Researcher: The binder, a 69-residue minibinder, covers a patch of helices and loops on phosphoglycerate mutase (2,3-diphosphoglycerate-dependent) from Porphyromonadaceae, where aromatic and aliphatic side chains lie among polar ones.

The target is: MKVSLIRHTSVLLNGNEFCYGVTDVDVIPENFEREAQMAKREIIELSPDAVFTSPLQRAVRLASYCGYPQAQRDDRLKEMNFGDWEGKPWAEILTTEDIPNFFSYYINNPTPNGESLQDQLNRVQHFFEEKKRENYRHILLFCHGGVINCARTIVGQATIETAFASLPGFASHTLLEF

The starting binder is: QELRPISEASFKELLRELQRVAFRVQEGGGDPFSEESDDPLVVEVRRLRDEMESYYGEQEVRFLIFLMV

This is the structural model for those sequences.
């Protein structure tokens, strides 16, 4: 099964100063059309059997612009839920964390009231296992950087430890074979 | 890898500068972690990342950048 994964367009000017995962932040209006046209050009020749999207508005807006306003929403395609970190400045979060062990700890341990990396990987894996049983040839997904890296881990292109050394660009297209 | 000591304030300054440059790369649709790109912005990301990795573990620095961009 071929899977095309599209990362949403840019949000929050000057980078991500505060933590957001499932927080429903919106696109940068001045960047949206240019970045969305980049994504549309990458996928315009595709004939996907089905189209799915994260329900978060930054992904839904891109799906609609690309000609898929009926893309099926699936909660398993959401970005990581950071729980109590959501909406807090990274500077505040980082002052209370042990930076040398930050990554290794949160692979298997959830953030307060949130998810671990393994929790996100598990729900993304359940999505792909289900879709693979449904005999699709090519599906198109509008989603997030974390979901794309989970998908790369599931297909064996990376491990959970190495997948997050890559950051797919805004509106980028990643093609995987499941 | 043997890590050098750094003040928390100096680390935050480096991380903020790296976040800003990495975001610019992403606005162009690029991967700021590309080892093959000759884009001046990606080269600058690589230089700042390598400096930070001398103070903190490679995986920790890359994950922080991923979370912040």
């Amino acid at each position: 099964m071929k899977v095309s994964l599209i990362r949403h367009t840019s949000v929050l000017l000057n980078g991500n100063e505060f933590c957001y995962g499932v927080t429903d932040v919106d696109v940068i209006p001045e960047n949206f059309e240019r970045e969305a046209q980049m994504a549309k050009r990458e996928i315009i020749e595709l004939s996907p059997d089905a189209v799915f999207t994260s329900p978060l508005q930054r992904a839904v807006r891109l799906a609609s612009y690309c000609g898929y306003p009926q893309a099926q929403r699936d909660d398993r395609l959401k970005e990581m839920n950071f729980g109590d970190w959501e909406g807090k400045p990274w500077a505040e979060i980082l002052t209370t964390e042990d930076i040398p062990n930050f990554f290794s700890y949160y692979i298997n341990n959830p953030t307060p009231n949130g998810e671990s990396l393994q929790d996100q990987l598990n729900r993304v894996q359940h999505f792909f296992e289900e879709k693979k049983r449904e005999n699709y040839r090519h599906i198109l997904l509008f989603c997030h950087g974390g979901v794309i890296n989970c998908a790369r881990t599931i297909v064996g292109q990376a491990t959970i430890e190495t997948a997050f050394a890559s950051l797919p660009g805004f509106a980028s297209h990643t093609l995987l074979e499941f | 890898q043997e890590l050098r000591p750094i003040s928390e304030a100096s680390f935050k300054e480096l991380l903020r500068e790296l976040q800003r440059v990495a975001f610019r790369v992403q606005e162009g649709g690029g991967d700021p972690f590309s080892e093959e790109s000759d884009d001046p912005l990606v080269v600058e990301v690589r230089r700042l990342r390598d400096e930070m990795e001398s103070y903190y573990g490679e995986q920790e620095v890359r994950f922080l950048i991923f979370l912040m961009v």

Modeller: All structures and outcomes here are computed predictions, with no experimental measurements behind them.

Researcher: Is swapping the binder's Phe23 to Asn, in helix 1, likely to gain or lose affinity?

Modeller: Likely neither; predicted affinity holds. Phe23 rests against the target's Ser10 and Phe170, whereas Asn only grazes target Asn16. The ring therefore seems dispensable, and the start remains the running best.

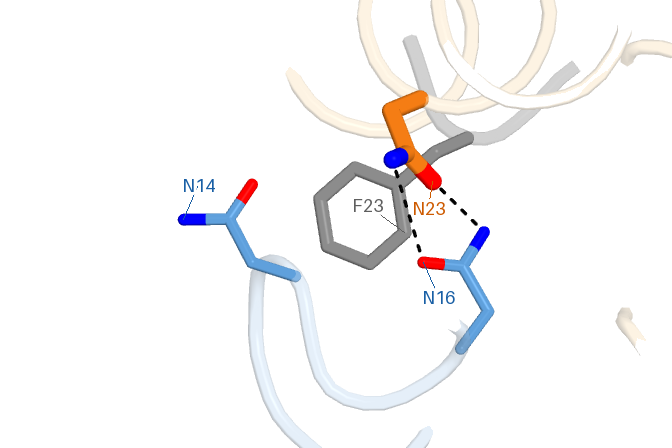
Phe23 to Asn near target Asn14 and Asn16, with the old side chain in gray overlaid on the new pose, the new one in orange and target residues in blue. Here and below, any dashes link polar atoms that lie close in one sampled model; the text follows the consensus of the predictions, so the two can differ.

Researcher: Are Phe11 to Val, Phe33 to Arg and Glu60 to Trp together favourable or unfavourable?

Modeller: Strongly unfavourable, by prediction. In the running best, Phe11 meets target Ile99, loop residue Phe33 lies along target Ala165 to Leu167, and Glu60 in helix 3 touches target Pro100 and Phe103. The mutant cannot be placed reliably. Lost aromatic packing may contribute, but no swap can be singled out.

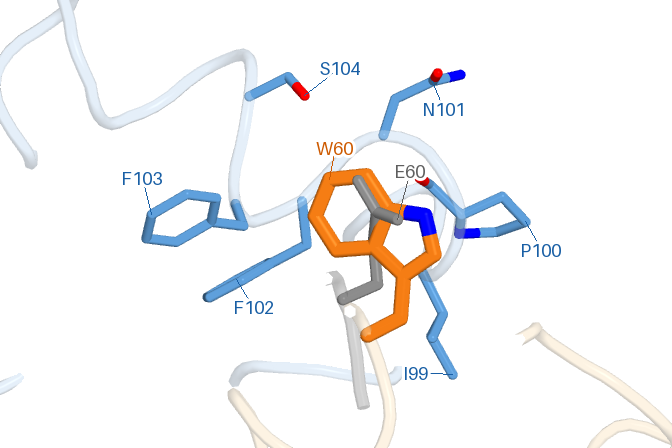
Glu60 to Trp, with target residues Ile99 through Ser104.

Researcher: Might Val69 to Phe, at the binder's tail end, make it weaker or stronger?

Modeller: Stronger, as modelled. Valine touches target Leu167; phenylalanine instead lies against target Asn16, and its backbone hydrogen-bonds to target Arg7. The pose shifts, bringing binder Lys12 to target Leu94 and Ile99 while binder Gln26 leaves target Leu167, so the gain may reflect resettling as much as the ring itself. This becomes the running best.

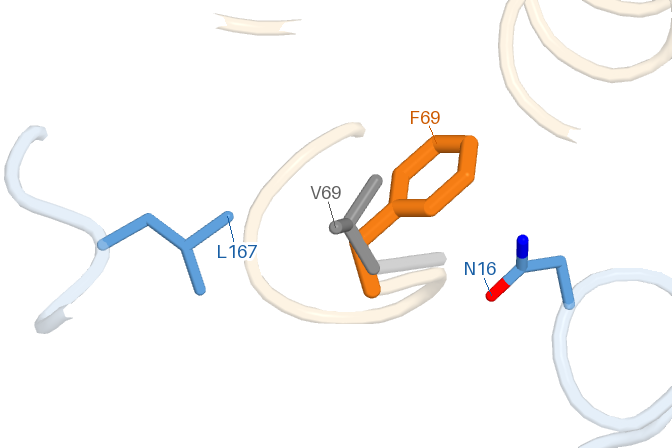
Val69 to Phe, with target Asn16 and Leu167.

Researcher: Would Gln19 to Ile with Arg62 to Phe tighten or loosen the grip?

Modeller: Loosen it greatly, the prediction says. In the starting structure, Gln19 in helix 1 hydrogen-bonds to the backbone of target Asn16, and Arg62 in helix 3 leans on target Ala165. Both replacements are nonpolar, but without a trustworthy pose the contacts cannot explain the loss.

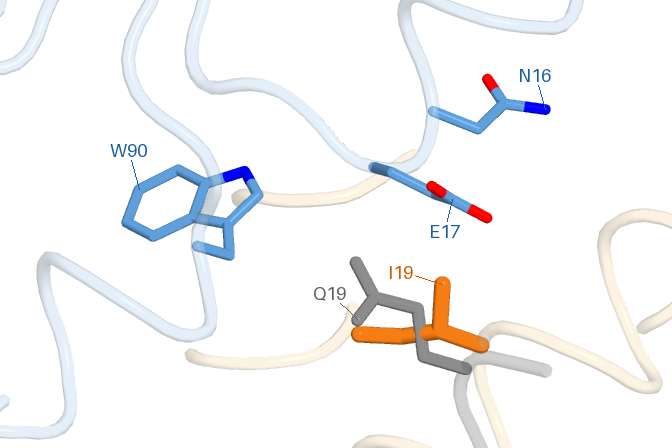
Gln19 to Ile, with target Asn16, Glu17 and Trp90.

Researcher: Tell me whether Lys12 to Arg with Glu60 to Tyr gains or loses affinity.

Modeller: It loses predicted affinity. Arg12 keeps lysine's hydrogen bonds to the target backbone at Leu94 and Glu97. Tyr60 gives up glutamate's bonds to the backbone of target Phe102 and Phe103, bonding to that of Ile99 instead. A compact polar group may suit that site better, though the swaps are not separated.

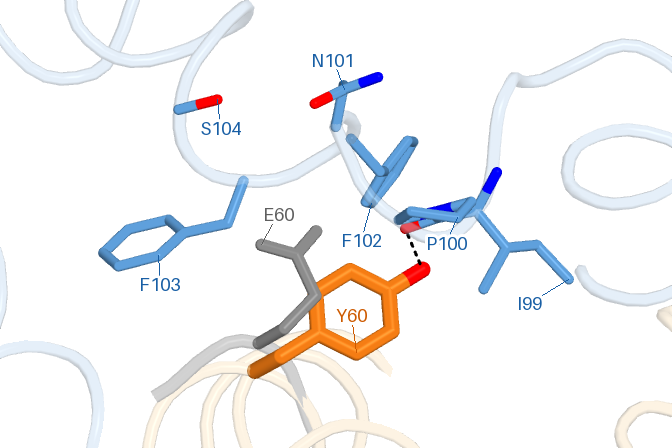
Glu60 to Tyr, with target residues Ile99 through Ser104.

Researcher: Assess whether Glu8 to His with Tyr56 to Glu is likely to gain or lose affinity.

Modeller: Likely to lose it. Glu8 in helix 1 sits near the like charge of target Asp98 but hydrogen-bonds to the backbone of target Ile99; histidine makes no lasting contact. In helix 2, Glu56 keeps tyrosine's contact with target Pro100 but loses Ile99. Those losses may outweigh any relief from repulsion.

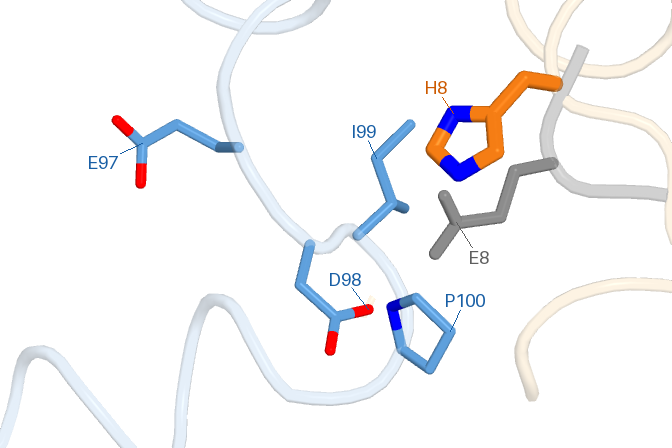
Glu8 to His, with target residues Glu97 through Pro100.

Researcher: State whether Phe11 to Tyr with Phe63 to Trp is favourable or unfavourable.

Modeller: Unfavourable in the prediction. Tyr11 still meets target Ile99. Phe63, in helix 3, nestles among the target's Phe102, Phe103, Leu117 and Phe164, and tryptophan trades Phe102 for Ile107. The larger ring may fit less well, or the new hydroxyl at 11 may be poorly suited to its nonpolar neighbour.

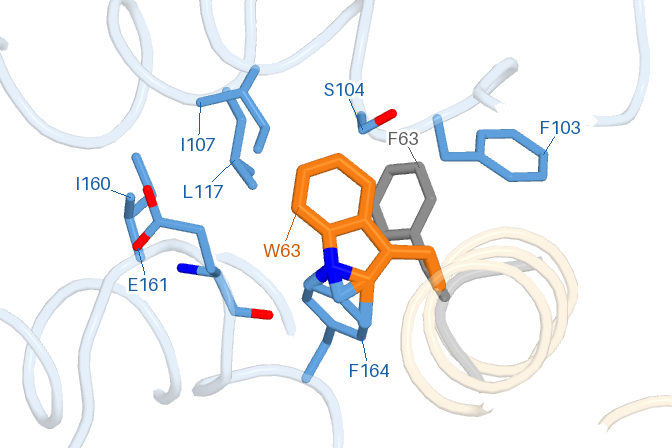
Phe63 to Trp, with target residues including Phe103, Ile107, Leu117 and Phe164.

Researcher: I wonder whether Phe23 to His with Tyr56 to Phe makes a weaker or stronger binder.

Modeller: A stronger one is predicted. His23 has no stable partner, where phenylalanine touched target Leu13 and Asn14. Phe56 keeps target Ile99 and exchanges Pro100 for Thr96. Binder Glu8 also leaves target Asp98 and hydrogen-bonds to Thr96. Shedding the hydroxyl may help the binder settle on this stretch, but neither swap is isolated. Both enter the running best.

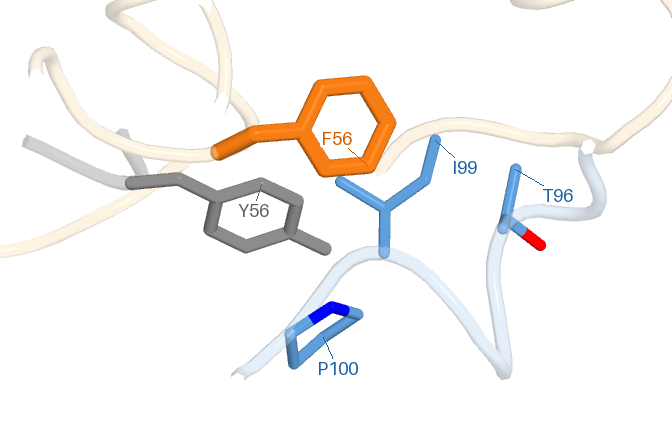
Tyr56 to Phe, with target Thr96, Ile99 and Pro100.

Researcher: Would Glu27 to Ala, Phe56 to Met and Glu60 to Val tighten or loosen the grip?

Modeller: They are expected to loosen it. Binder position 27 has no steady partner either way. Met56 keeps target Ile99 but loses Thr96. Valine's side chain cannot make glutamate's hydrogen bonds to the target backbone from Asn101 to Phe103, and merely brushes Ile99. That points to positions 56 and 60 as the likelier causes.

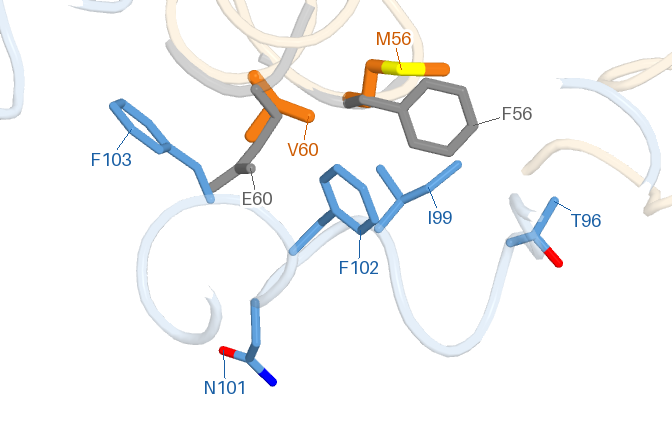
Glu60 to Val and Phe56 to Met, with target Thr96, Ile99 and Asn101 through Phe103.

Researcher: Does Lys12 to Arg with Phe63 to Asn gain or lose affinity?

Modeller: It loses computed affinity. Arg12 only skims target Ala91, dropping lysine's bonds to the backbone of Ala91 and Leu94. Asn63 retains just Phe103 from the target's hydrophobic cluster. A small polar side chain probably leaves that site underfilled, although either swap could contribute.

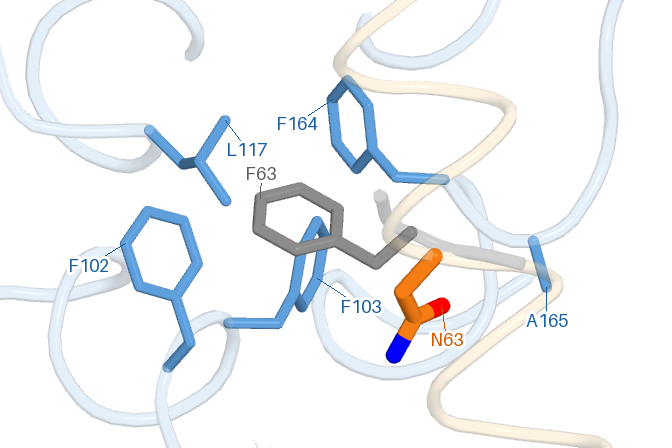
Phe63 to Asn, with target Phe102, Phe103, Leu117, Phe164 and Ala165.

Researcher: Is Leu67 to Pro, in helix 3, favourable or unfavourable?

Modeller: Very unfavourable for predicted binding. Leucine fits against the target's Phe82, Trp90 and Phe102, while the mutant finds no dependable pose. Proline lacks both leucine's reach and a backbone amide hydrogen, so it probably sacrifices that packing and disturbs the helix.

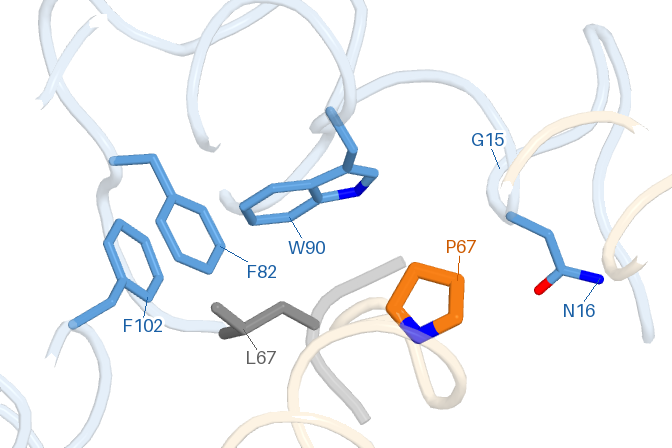
Leu67 to Pro, with target residues including Phe82, Trp90 and Phe102.

Researcher: Might Gln26 to Ile, Glu60 to Gln and Phe66 to Ser make the binder weaker or stronger?

Modeller: Stronger, by prediction. In helix 1, Gln26 hardly reaches target Asn31 and Phe170; Ile26 packs against Phe170 and bonds to Asn31 through its own backbone. Gln60 bonds to the target backbone at Pro100 instead of Asn101 to Phe103. In helix 3, Ser66 replaces the ring's contacts with target Gly145, Gly146, Phe164 and Leu167 with a hydrogen bond to Phe164's backbone. Binder His23 also gains a bond to target Glu17. The credit cannot be divided, and all three join the running best.

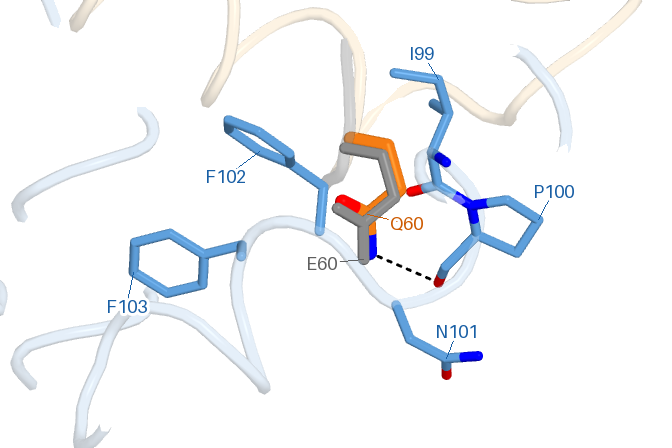
Glu60 to Gln, with target residues Ile99 through Phe103.

Researcher: Would Phe11 to Ser, Phe63 to Trp and Ser66 to Lys tighten or loosen the grip?

Modeller: Loosen it sharply, as modelled. Phe11 covers target Leu94, Thr95, Thr96 and Ile99, whereas serine scarcely reaches Thr96. Trp63 loses target Phe164 but bonds to Glu161's backbone. Lys66 trades serine's hydrogen bond for packing against target Phe164 and Leu167. Removing the ring at 11 is a plausible cause, though not an isolated one.

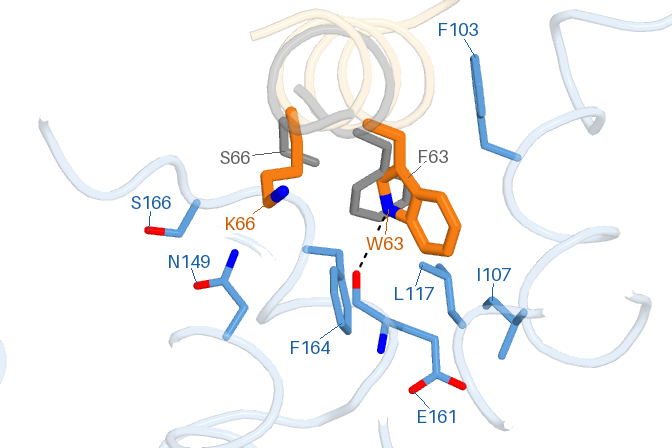
Phe63 to Trp and Ser66 to Lys, with target residues including Phe103, Glu161 and Phe164.

Researcher: Tell me whether Glu8 to Gln, Gln60 to Leu and Phe69 to Val gain or lose affinity.

Modeller: They lose a great deal of predicted affinity. Gln8 keeps its hold on target Thr95 and Thr96. Leu60 touches target Ile99 but forfeits the bond to Pro100's backbone. Val69 keeps the backbone bond to target Arg7 and touches Leu167, while binder Lys12 and His23 lose hydrogen bonds. Valine's earlier showing suggests that position 69 contributes, perhaps alongside 60.

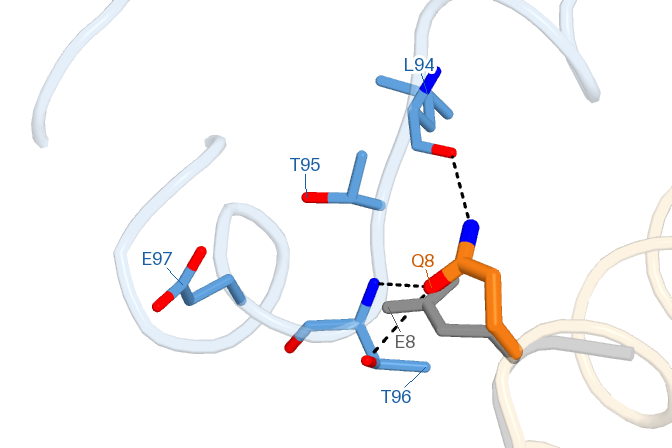
Glu8 to Gln, with target residues Leu94 through Glu97.

Researcher: Is Gln19 to Phe likely to gain or lose affinity?

Modeller: Likely neither; modelled affinity is about the same. Gln19 bonds to the backbone of target Glu17, while phenylalanine lies against Glu17 and Trp90. Binder Arg16 gains a salt bridge to that glutamate as binder His23 loses its bond there. The changes may cancel, and the running best keeps Gln19.

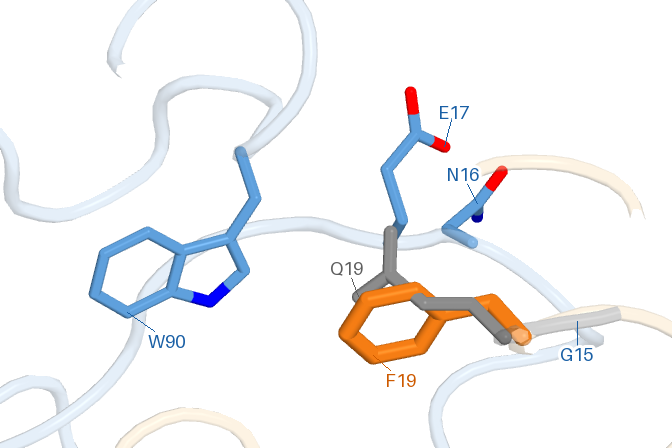
Gln19 to Phe, with target Gly15, Asn16, Glu17 and Trp90.

Researcher: Which design ranks best overall?

Modeller: The one combining Val69 to Phe, Phe23 to His, Tyr56 to Phe, Gln26 to Ile, Glu60 to Gln and Phe66 to Ser. It ranks far above the start, with a confidently predicted interface.

Its sequence is: QELRPISEASFKELLRELQRVAHRVIEGGGDPFSEESDDPLVVEVRRLRDEMESYFGEQQVRFLISLMF

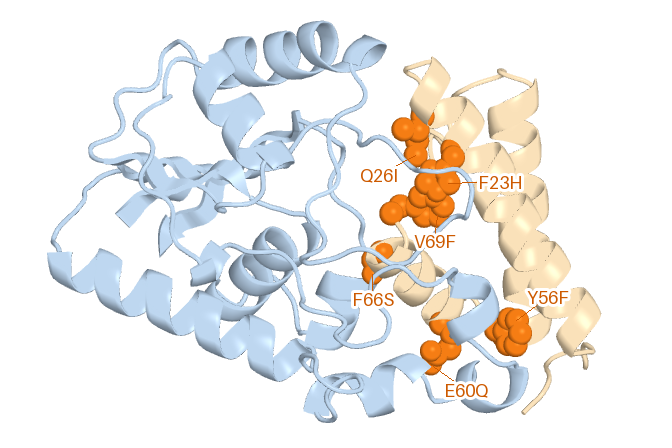
The whole final complex, with the target pale blue, the binder pale orange and side chains that differ from the start as orange spheres.

Researcher: What does this target want from a binder?

Modeller: The predictions favour a hydrophobic face on helix 3: Phe63 against target Phe103 and Phe164, and Leu64, Leu67 and Met68 over the patch around target Trp90 and Phe102. They also favour the binder's Phe11 and Phe56 beside target Thr96 and Ile99, and phenylalanine over valine at 69, the only gain traced to a lone swap.

Around that core, they favour polar side chains that reach the target's backbone, as Glu8, Lys12, Gln60 and Ser66 do, plus Ile26 against target Phe170. Binder positions 19 and 23 tolerate some variety. They argue against proline at 67 and, less firmly because those swaps come in combinations, against replacing Phe11 or Phe63, or putting aliphatic or aromatic side chains at 60.